# Substitutions in a nanobody modelled against the ubiquinol-cytochrome c reductase iron-sulfur subunit

The starting design is a nanobody (VHH) that sits against loops and short stretches of strand in the ubiquinol-cytochrome c reductase iron-sulfur subunit. All structures and changes in binding described here are computed, and none is confirmed by measurement.

Target sequence: MSEHNTHSESMAGSGSEGEPTRRDFLYLTAGMAGVVGAVSVAWPFIDQMRPDASTLALASIEVDVSALQPGMSLTVKWRGKPVFIRNRTDKEVEEAKGVPMAQLKDPQARNANVPEGAETSQATDLNRSAGKGKENWIVMIGSCTHLGCVPLGQAGEYGGWFCPCHGSVYDTAGRIRKGPAPENLHIPNYAFVTDSVIKIG

Starting design: QVQLQESGGGLVQAGGSLRLSCAASGTTFRIEVMGWYRQAPGKEREFVATINYDGTPYYADSVKGRFTISRDNAKNTVYLQMNSLKPEDTAVYYCAVFVKTDGQEIYWGQGTQVTVSS

Predicted starting complex, target first:
Amino acid sequence: MSEHNTHSESMAGSGSEGEPTRRDFLYLTAGMAGVVGAVSVAWPFIDQMRPDASTLALASIEVDVSALQPGMSLTVKWRGKPVFIRNRTDKEVEEAKGVPMAQLKDPQARNANVPEGAETSQATDLNRSAGKGKENWIVMIGSCTHLGCVPLGQAGEYGGWFCPCHGSVYDTAGRIRKGPAPENLHIPNYAFVTDSVIKIG
Amino acid sequence: QVQLQESGGGLVQAGGSLRLSCAASGTTFRIEVMGWYRQAPGKEREFVATINYDGTPYYADSVKGRFTISRDNAKNTVYLQMNSLKPEDTAVYYCAVFVKTDGQEIYWGQGTQVTVSS
Repeated sequence: MSEHNTHSESMAGSGSEGEPTRRDFLYLTAGMAGVVGAVSVAWPFIDQMRPDASTLALASIEVDVSALQPGMSLTVKWRGKPVFIRNRTDKEVEEAKGVPMAQLKDPQARNANVPEGAETSQATDLNRSAGKGKENWIVMIGSCTHLGCVPLGQAGEYGGWFCPCHGSVYDTAGRIRKGPAPENLHIPNYAFVTDSVIKIG
Repeated sequence: QVQLQESGGGLVQAGGSLRLSCAASGTTFRIEVMGWYRQAPGKEREFVATINYDGTPYYADSVKGRFTISRDNAKNTVYLQMNSLKPEDTAVYYCAVFVKTDGQEIYWGQGTQVTVSS
């Protein structure tokens, strides 16, 4: 149990009164099992209702990515939108680095973690990734910038993301290369709070 | 479970026309996007055209000006009018529908062969 007023009343041990019998013991143990069962079922609902997570205008989530090997992806839900988290392979990183800036339809990083208006806000692979020491990681809102369909990963001509609703094609850094989408997939505010945990928001 | 019934494929001479139809059934959810993909032998499946519920169409560059997509929302049916057909349009054409339930789901038809002879 947690550090909150967790000393819920226990009916164990000292709940006997008067003349204990086998029937009294059975009622006590059944009551204790019922309490444990009720707490076990209720805890997930209580935990998801924590005031800090549910009441903040900038609600955030923490995501454990320790199991994501290179080439694996995870999709989580944040503020009603899917968020793609991918540990990219070396090939995917090198493919993205090899794209000349002049070939990009959207030259802006679209990254909430990069200073607004800076010349370093260009859509380089580095600026699309989690940065030095974590260039394999990419975190993006999984909503096509055209009309909001969910792009398919590991798909399309550039091996990145492909939005099947209207044919938008994104490269391995989630940058728009073909089709009607006007912008690169947006990167939300996030940070690695440990080597294996990402806080989004 | 969404079911797709395609029709209208066949053999036609270059310069000719065909009209494909695809009727969707088995959902109570609004079908947000309907459309067509195609796959020629030895090639990957490619986008041809889609149309939103509001009737706004989108076309691949290779078919723009020759193909017209439309839909009938009352029948959950999408149509592809293919004019000025070229041998390069030869492919299996797949109907696709996009349904938003608790996530995005895509359903594919079985495909209909379109063959354009020179």

Residues are numbered sequentially along each chain, not by an antibody scheme. The interface centres on the target's Pro164, Cys165 and His166. From the binder's framework, Tyr37 lies against target Phe162 and hydrogen-bonds to the Pro164 backbone, while Phe47 covers target His166 and Gly167. Val33 in CDR1 touches target Cys165.

In CDR2, Thr50 hydrogen-bonds to the backbone of target Cys165, Asn52 to target His166, and Tyr58 to target His146. In CDR3, Phe98 rests on target Pro164 and Cys165, and Gln104 hydrogen-bonds to the backbone of target Val150. Every substitution below is made in the binder and judged against the best design so far.

## Round 1: Thr50 to Ser

Thr50 to Ser is predicted to be about neutral for binding. Serine keeps the hydrogen bond to the target's Cys165 backbone but loses threonine's packing against that residue. The pose shifts, and binder Ile106 comes to touch target Pro164. The shared hydroxyl appears to matter more than the methyl group. The starting design is retained.

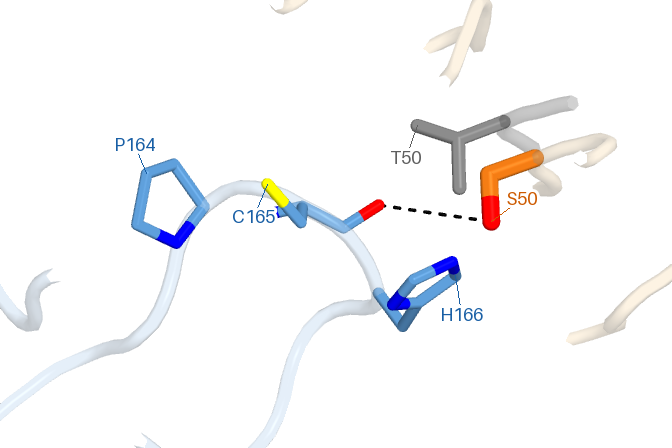
Thr50 to Ser near target Pro164, Cys165 and His166, with the old side chain in gray, the new one in orange and target residues in blue. These views use one predicted model apiece and draw its polar contacts as dashes; the text goes by what most predictions agree on, which may be fewer bonds.

## Round 2: Val33 to Met and Lys100 to Phe

With Val33 to Met and Lys100 to Phe, the target is expected to find the binder a much tighter partner. Valine touched only target Cys165, whereas the longer methionine also reaches His166. Lysine had no steady contact, but phenylalanine meets target Cys149. The pose shifts, and binder Asn52 loses its hydrogen bond to target His166.

Added nonpolar contact plausibly outweighs that loss, although this round cannot divide the credit. Both substitutions are carried forward.

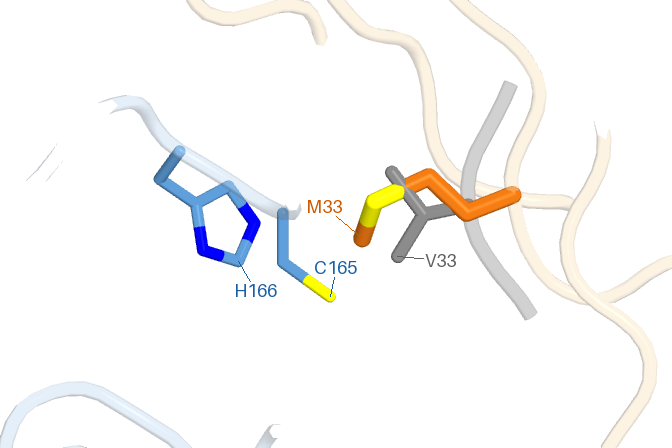
Val33 to Met, shown with target Cys165 and His166.

## Round 3: Glu105 to Asp

For the Glu105 to Asp variant, predicted affinity declines sharply. Glu105 has no steady contact with the target, yet shortening it by one carbon, with the charge preserved, leaves the binder without a reliable placement. The contacts do not explain this. Glutamate stays.

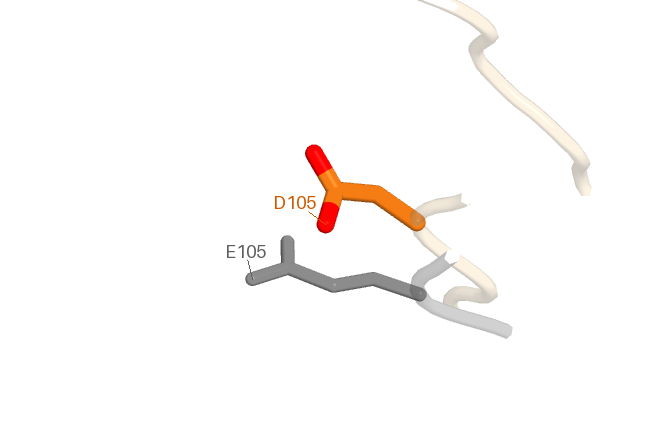
Glu105 to Asp, with no target residue close enough to draw.

## Round 4: Phe98 to Tyr and Phe100 to Leu

For Phe98 to Tyr with Phe100 to Leu, the predicted outcome is a large loss of affinity. The original rings meet the target at Pro164 and Cys165 (Phe98) and at Cys149 (Phe100), but the variant has no dependable pose. Either the added hydroxyl or the lost ring could be responsible, and neither change is kept.

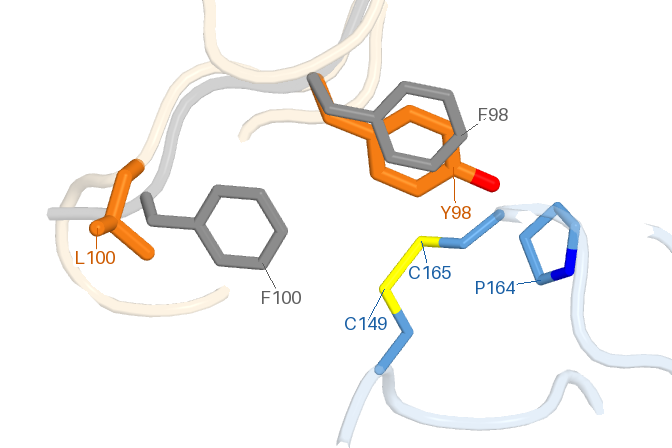
Phe98 to Tyr and Phe100 to Leu, laid onto the earlier design's pose beside target Cys149, Pro164 and Cys165.

## Round 5: Met33 to Leu and Gln104 to Val

Met33 to Leu combined with Gln104 to Val is strongly unfavorable for predicted binding. The complex can no longer be modelled with confidence. Leucine has less reach than the methionine that spans target Cys165 and His166, and valine cannot reproduce glutamine's side-chain hydrogen bond to target Val150. The two effects are not separable here, and the pair is dropped.

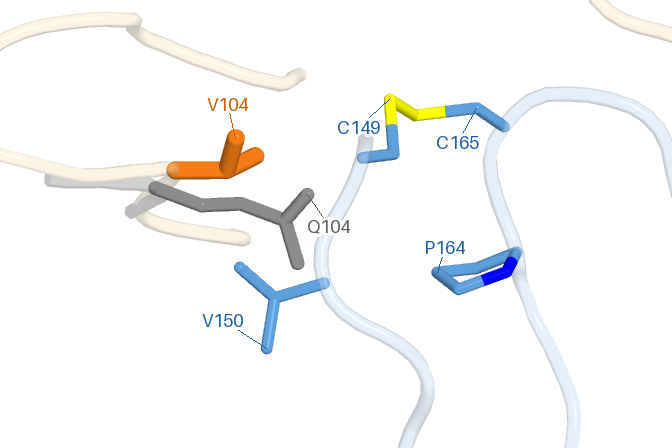
Gln104 to Val, laid onto the earlier design's pose beside target Cys149, Val150, Pro164 and Cys165.

## Round 6: Thr56 to Ser

Introducing Thr56 to Ser is predicted to make the binder a tighter partner. Neither residue contacts the target steadily at this CDR2 position, but nearby binder Tyr58 gains contact with target Pro180. Removing the methyl group may let the loop settle differently, an indirect effect. Ser56 joins the best design so far.

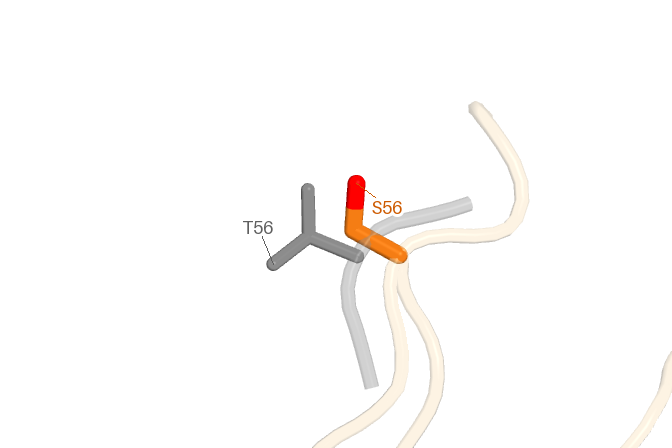
Thr56 to Ser, with no target residue within drawing range.

## Round 7: Gln104 to Val

With Gln104 to Val alone, computed affinity falls steeply. Glutamine both touches target Val150 and hydrogen-bonds to its backbone, and with valine no trustworthy pose emerges. A short nonpolar side chain seems a poor match for a backbone group that needs a polar partner. This substitution could account for round 5 by itself, so the effect of binder Leu33 remains unknown. Gln104 is retained.

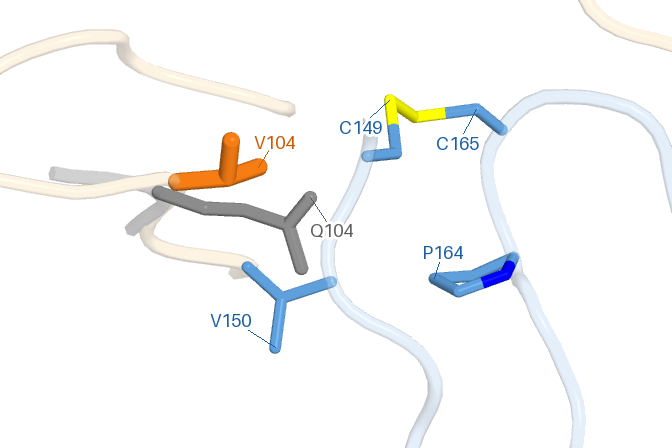
Gln104 to Val, superposed on the earlier design's pose with target Cys149, Val150, Pro164 and Cys165.

## Round 8: Phe100 to Leu

For Phe100 to Leu, the prediction is a large loss of affinity. In the best design so far the ring only grazes target Cys149, yet the leucine variant cannot be placed reliably. So light a contact hardly explains the result, and the ring may also support the shape of CDR3. This change could have sufficed in round 4, leaving binder Tyr98 unresolved. Phe100 stays.

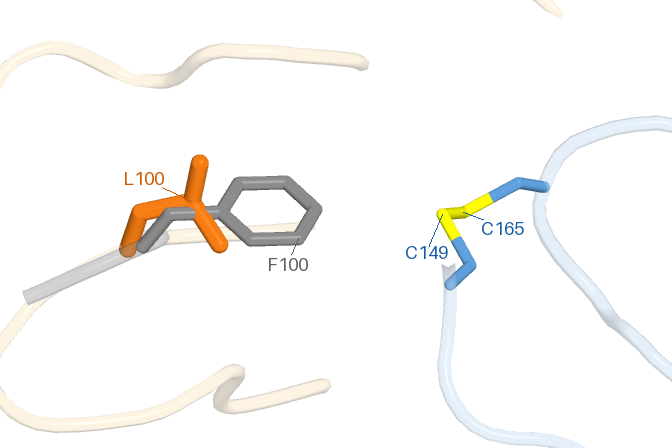
Phe100 to Leu, laid onto the earlier design's pose near target Cys149 and Cys165.

## Round 9: Phe98 to Leu

Phe98 to Leu is computed to be highly unfavorable for binding. Phenylalanine lies across target Pro164 and Cys165, whereas leucine leaves the pose uncertain. Flat aromatic rings stack well against proline, and a smaller, branched side chain probably cannot cover the same surface. The substitution is not kept.

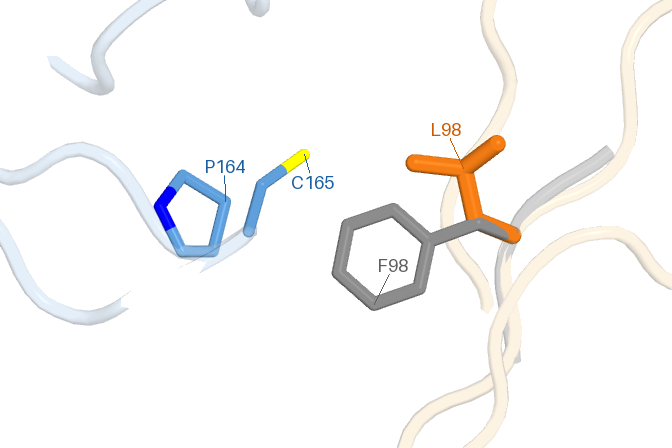
Phe98 to Leu, superposed on the earlier design's pose with target Pro164 and Cys165.

## Round 10: Val99 to Ile

If Val99 to Ile is introduced, the target is expected to find a tighter partner. Neither side chain makes a steady target contact, so the contacts offer no explanation. The position lies between binder Phe98 and Phe100, and the extra carbon might help brace that stretch of CDR3. Ile99 is carried forward.

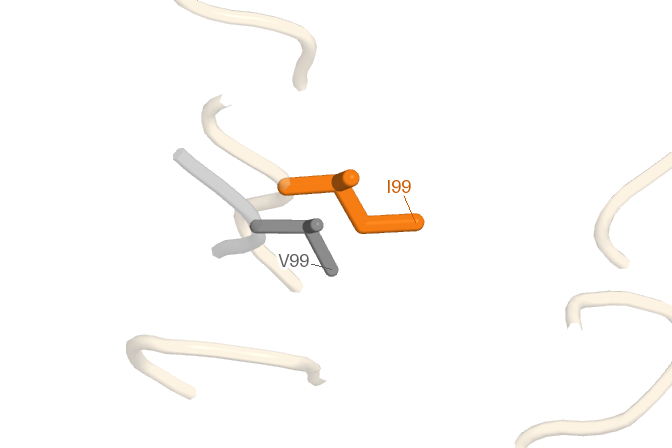
Val99 to Ile, with no target residue near enough to show.

## Round 11: Met33 to Ile

For the Met33 to Ile variant, modelled affinity declines. By now methionine's only steady contact is target Cys165. Isoleucine touches the same residue, but the binder adopts a different pose. Branching close to the backbone may fit this spot less well than a flexible, unbranched chain. Met33 remains.

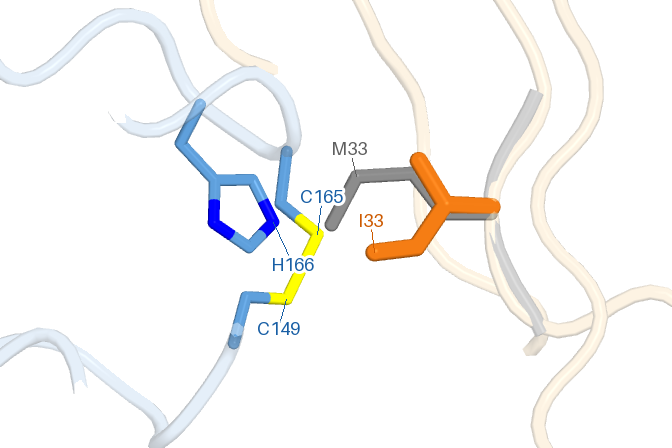
Met33 to Ile, with the old binder laid onto the new pose beside target Cys149, Cys165 and His166.

## Round 12: Met33 to Val

For Met33 to Val, the predicted outcome is a large loss of affinity. Valine still touches target Cys165, but the pose shifts and contacts of the starting design return: binder Thr50 lies against target Cys165, Asn52 hydrogen-bonds to target His166, and Tyr58 meets target His146. Meanwhile, binder Glu44 loses its contacts with target Gly156 and Glu157.

The regained contacts evidently do not compensate. This reversal shows that methionine matters in its own right, perhaps because its length sets how the binder sits. Met33 is kept.

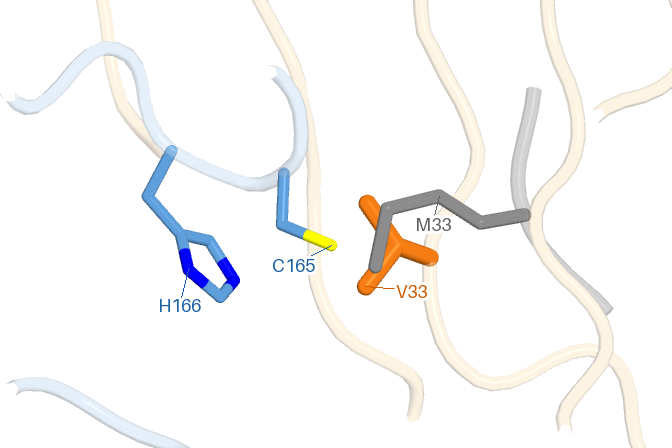
Met33 to Val, shown with target Cys165 and His166.

## Round 13: Glu105 to Asp

Glu105 to Asp, now in a design carrying Ser56 and Ile99, is strongly unfavorable for predicted binding. Neither acid contacts the target steadily, but the pose shifts and binder Ile106 loses contact with target Pro164. Together with round 3, this suggests that glutamate helps arrange CDR3, where its neighbours Gln104 and Ile106 meet the target. Glu105 is retained.

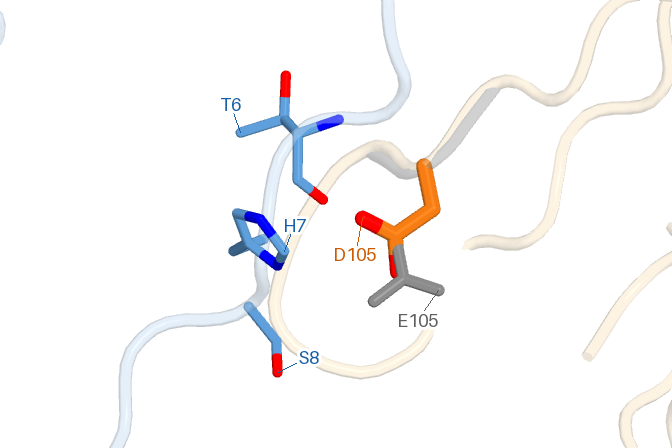
Glu105 to Asp, with the old binder laid onto the new pose near target Thr6, His7 and Ser8.

## Round 14: Phe100 to Val

With Phe100 to Val, the binder is expected to be a much looser partner. Phenylalanine again only brushes target Cys149, and valine, like leucine, yields no credible placement. Nonpolar character alone appears insufficient, and the ring's size or shape probably matters. Phe100 remains.

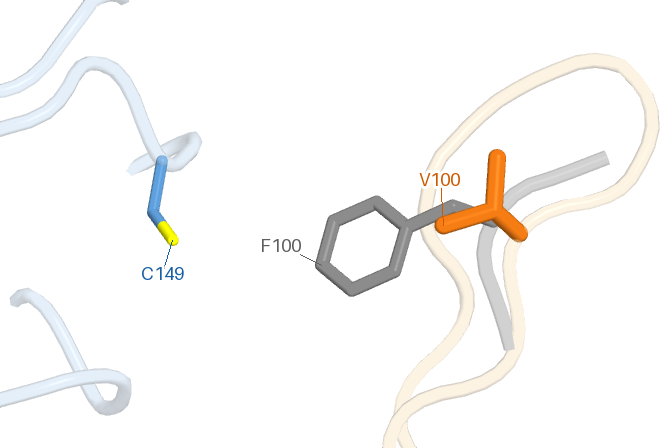
Phe100 to Val, laid onto the earlier design's pose beside target Cys149.

## Round 15: Thr50 to Asp and Phe98 to Trp

For the variant with Thr50 to Asp and Phe98 to Trp, predicted affinity drops sharply. No reliable pose is found. Aspartate replaces the hydroxyl that bonds to the target's Cys165 backbone with a charge that is costly to bury, and tryptophan may crowd target Pro164 and Cys165. Neither can be blamed individually, and both are discarded.

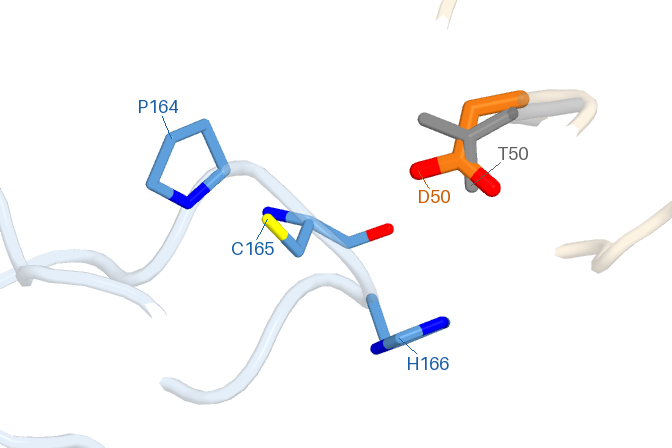
Thr50 to Asp, laid onto the earlier design's pose with target Pro164, Cys165 and His166.

## The final design

The best design overall is that of round 10, which carries Val33 to Met, Thr56 to Ser, Val99 to Ile and Lys100 to Phe. It is predicted to bind far better than the starting design, and its interface is modelled with confidence.

Final design: QVQLQESGGGLVQAGGSLRLSCAASGTTFRIEMMGWYRQAPGKEREFVATINYDGSPYYADSVKGRFTISRDNAKNTVYLQMNSLKPEDTAVYYCAVFIFTDGQEIYWGQGTQVTVSS

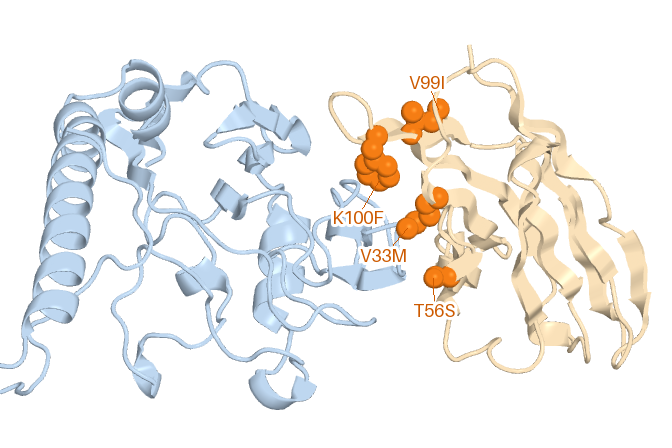
The whole final complex, with the target in pale blue, the binder in pale orange and side chains that differ from the start as orange spheres.

## What this target wants from a binder

The predictions favor aromatic and other nonpolar side chains around the target's Pro164, Cys165 and His166, anchored by hydrogen bonds to the target backbone. In the binder, that means a long, unbranched Met33 against target Cys165, the Phe98 ring over Pro164 and Cys165, and the Gln104 amide at the Val150 backbone. Position 50 suits a small hydroxyl side chain, with threonine and serine scoring alike in the starting design.

Binder Tyr37, Glu44, Phe47, Tyr58 and Ile106 complete the modelled interface but were never varied. The predictions also favor Ser56, Ile99, Phe100 and Glu105, although these make little or no steady contact with the target.

They disfavor isoleucine or valine at binder position 33, leucine at 98, leucine or valine at 100, valine at 104 and aspartate at 105. Leu33, Asp50, Tyr98 and Trp98 appear only in unfavorable pairs, so their individual effects remain open.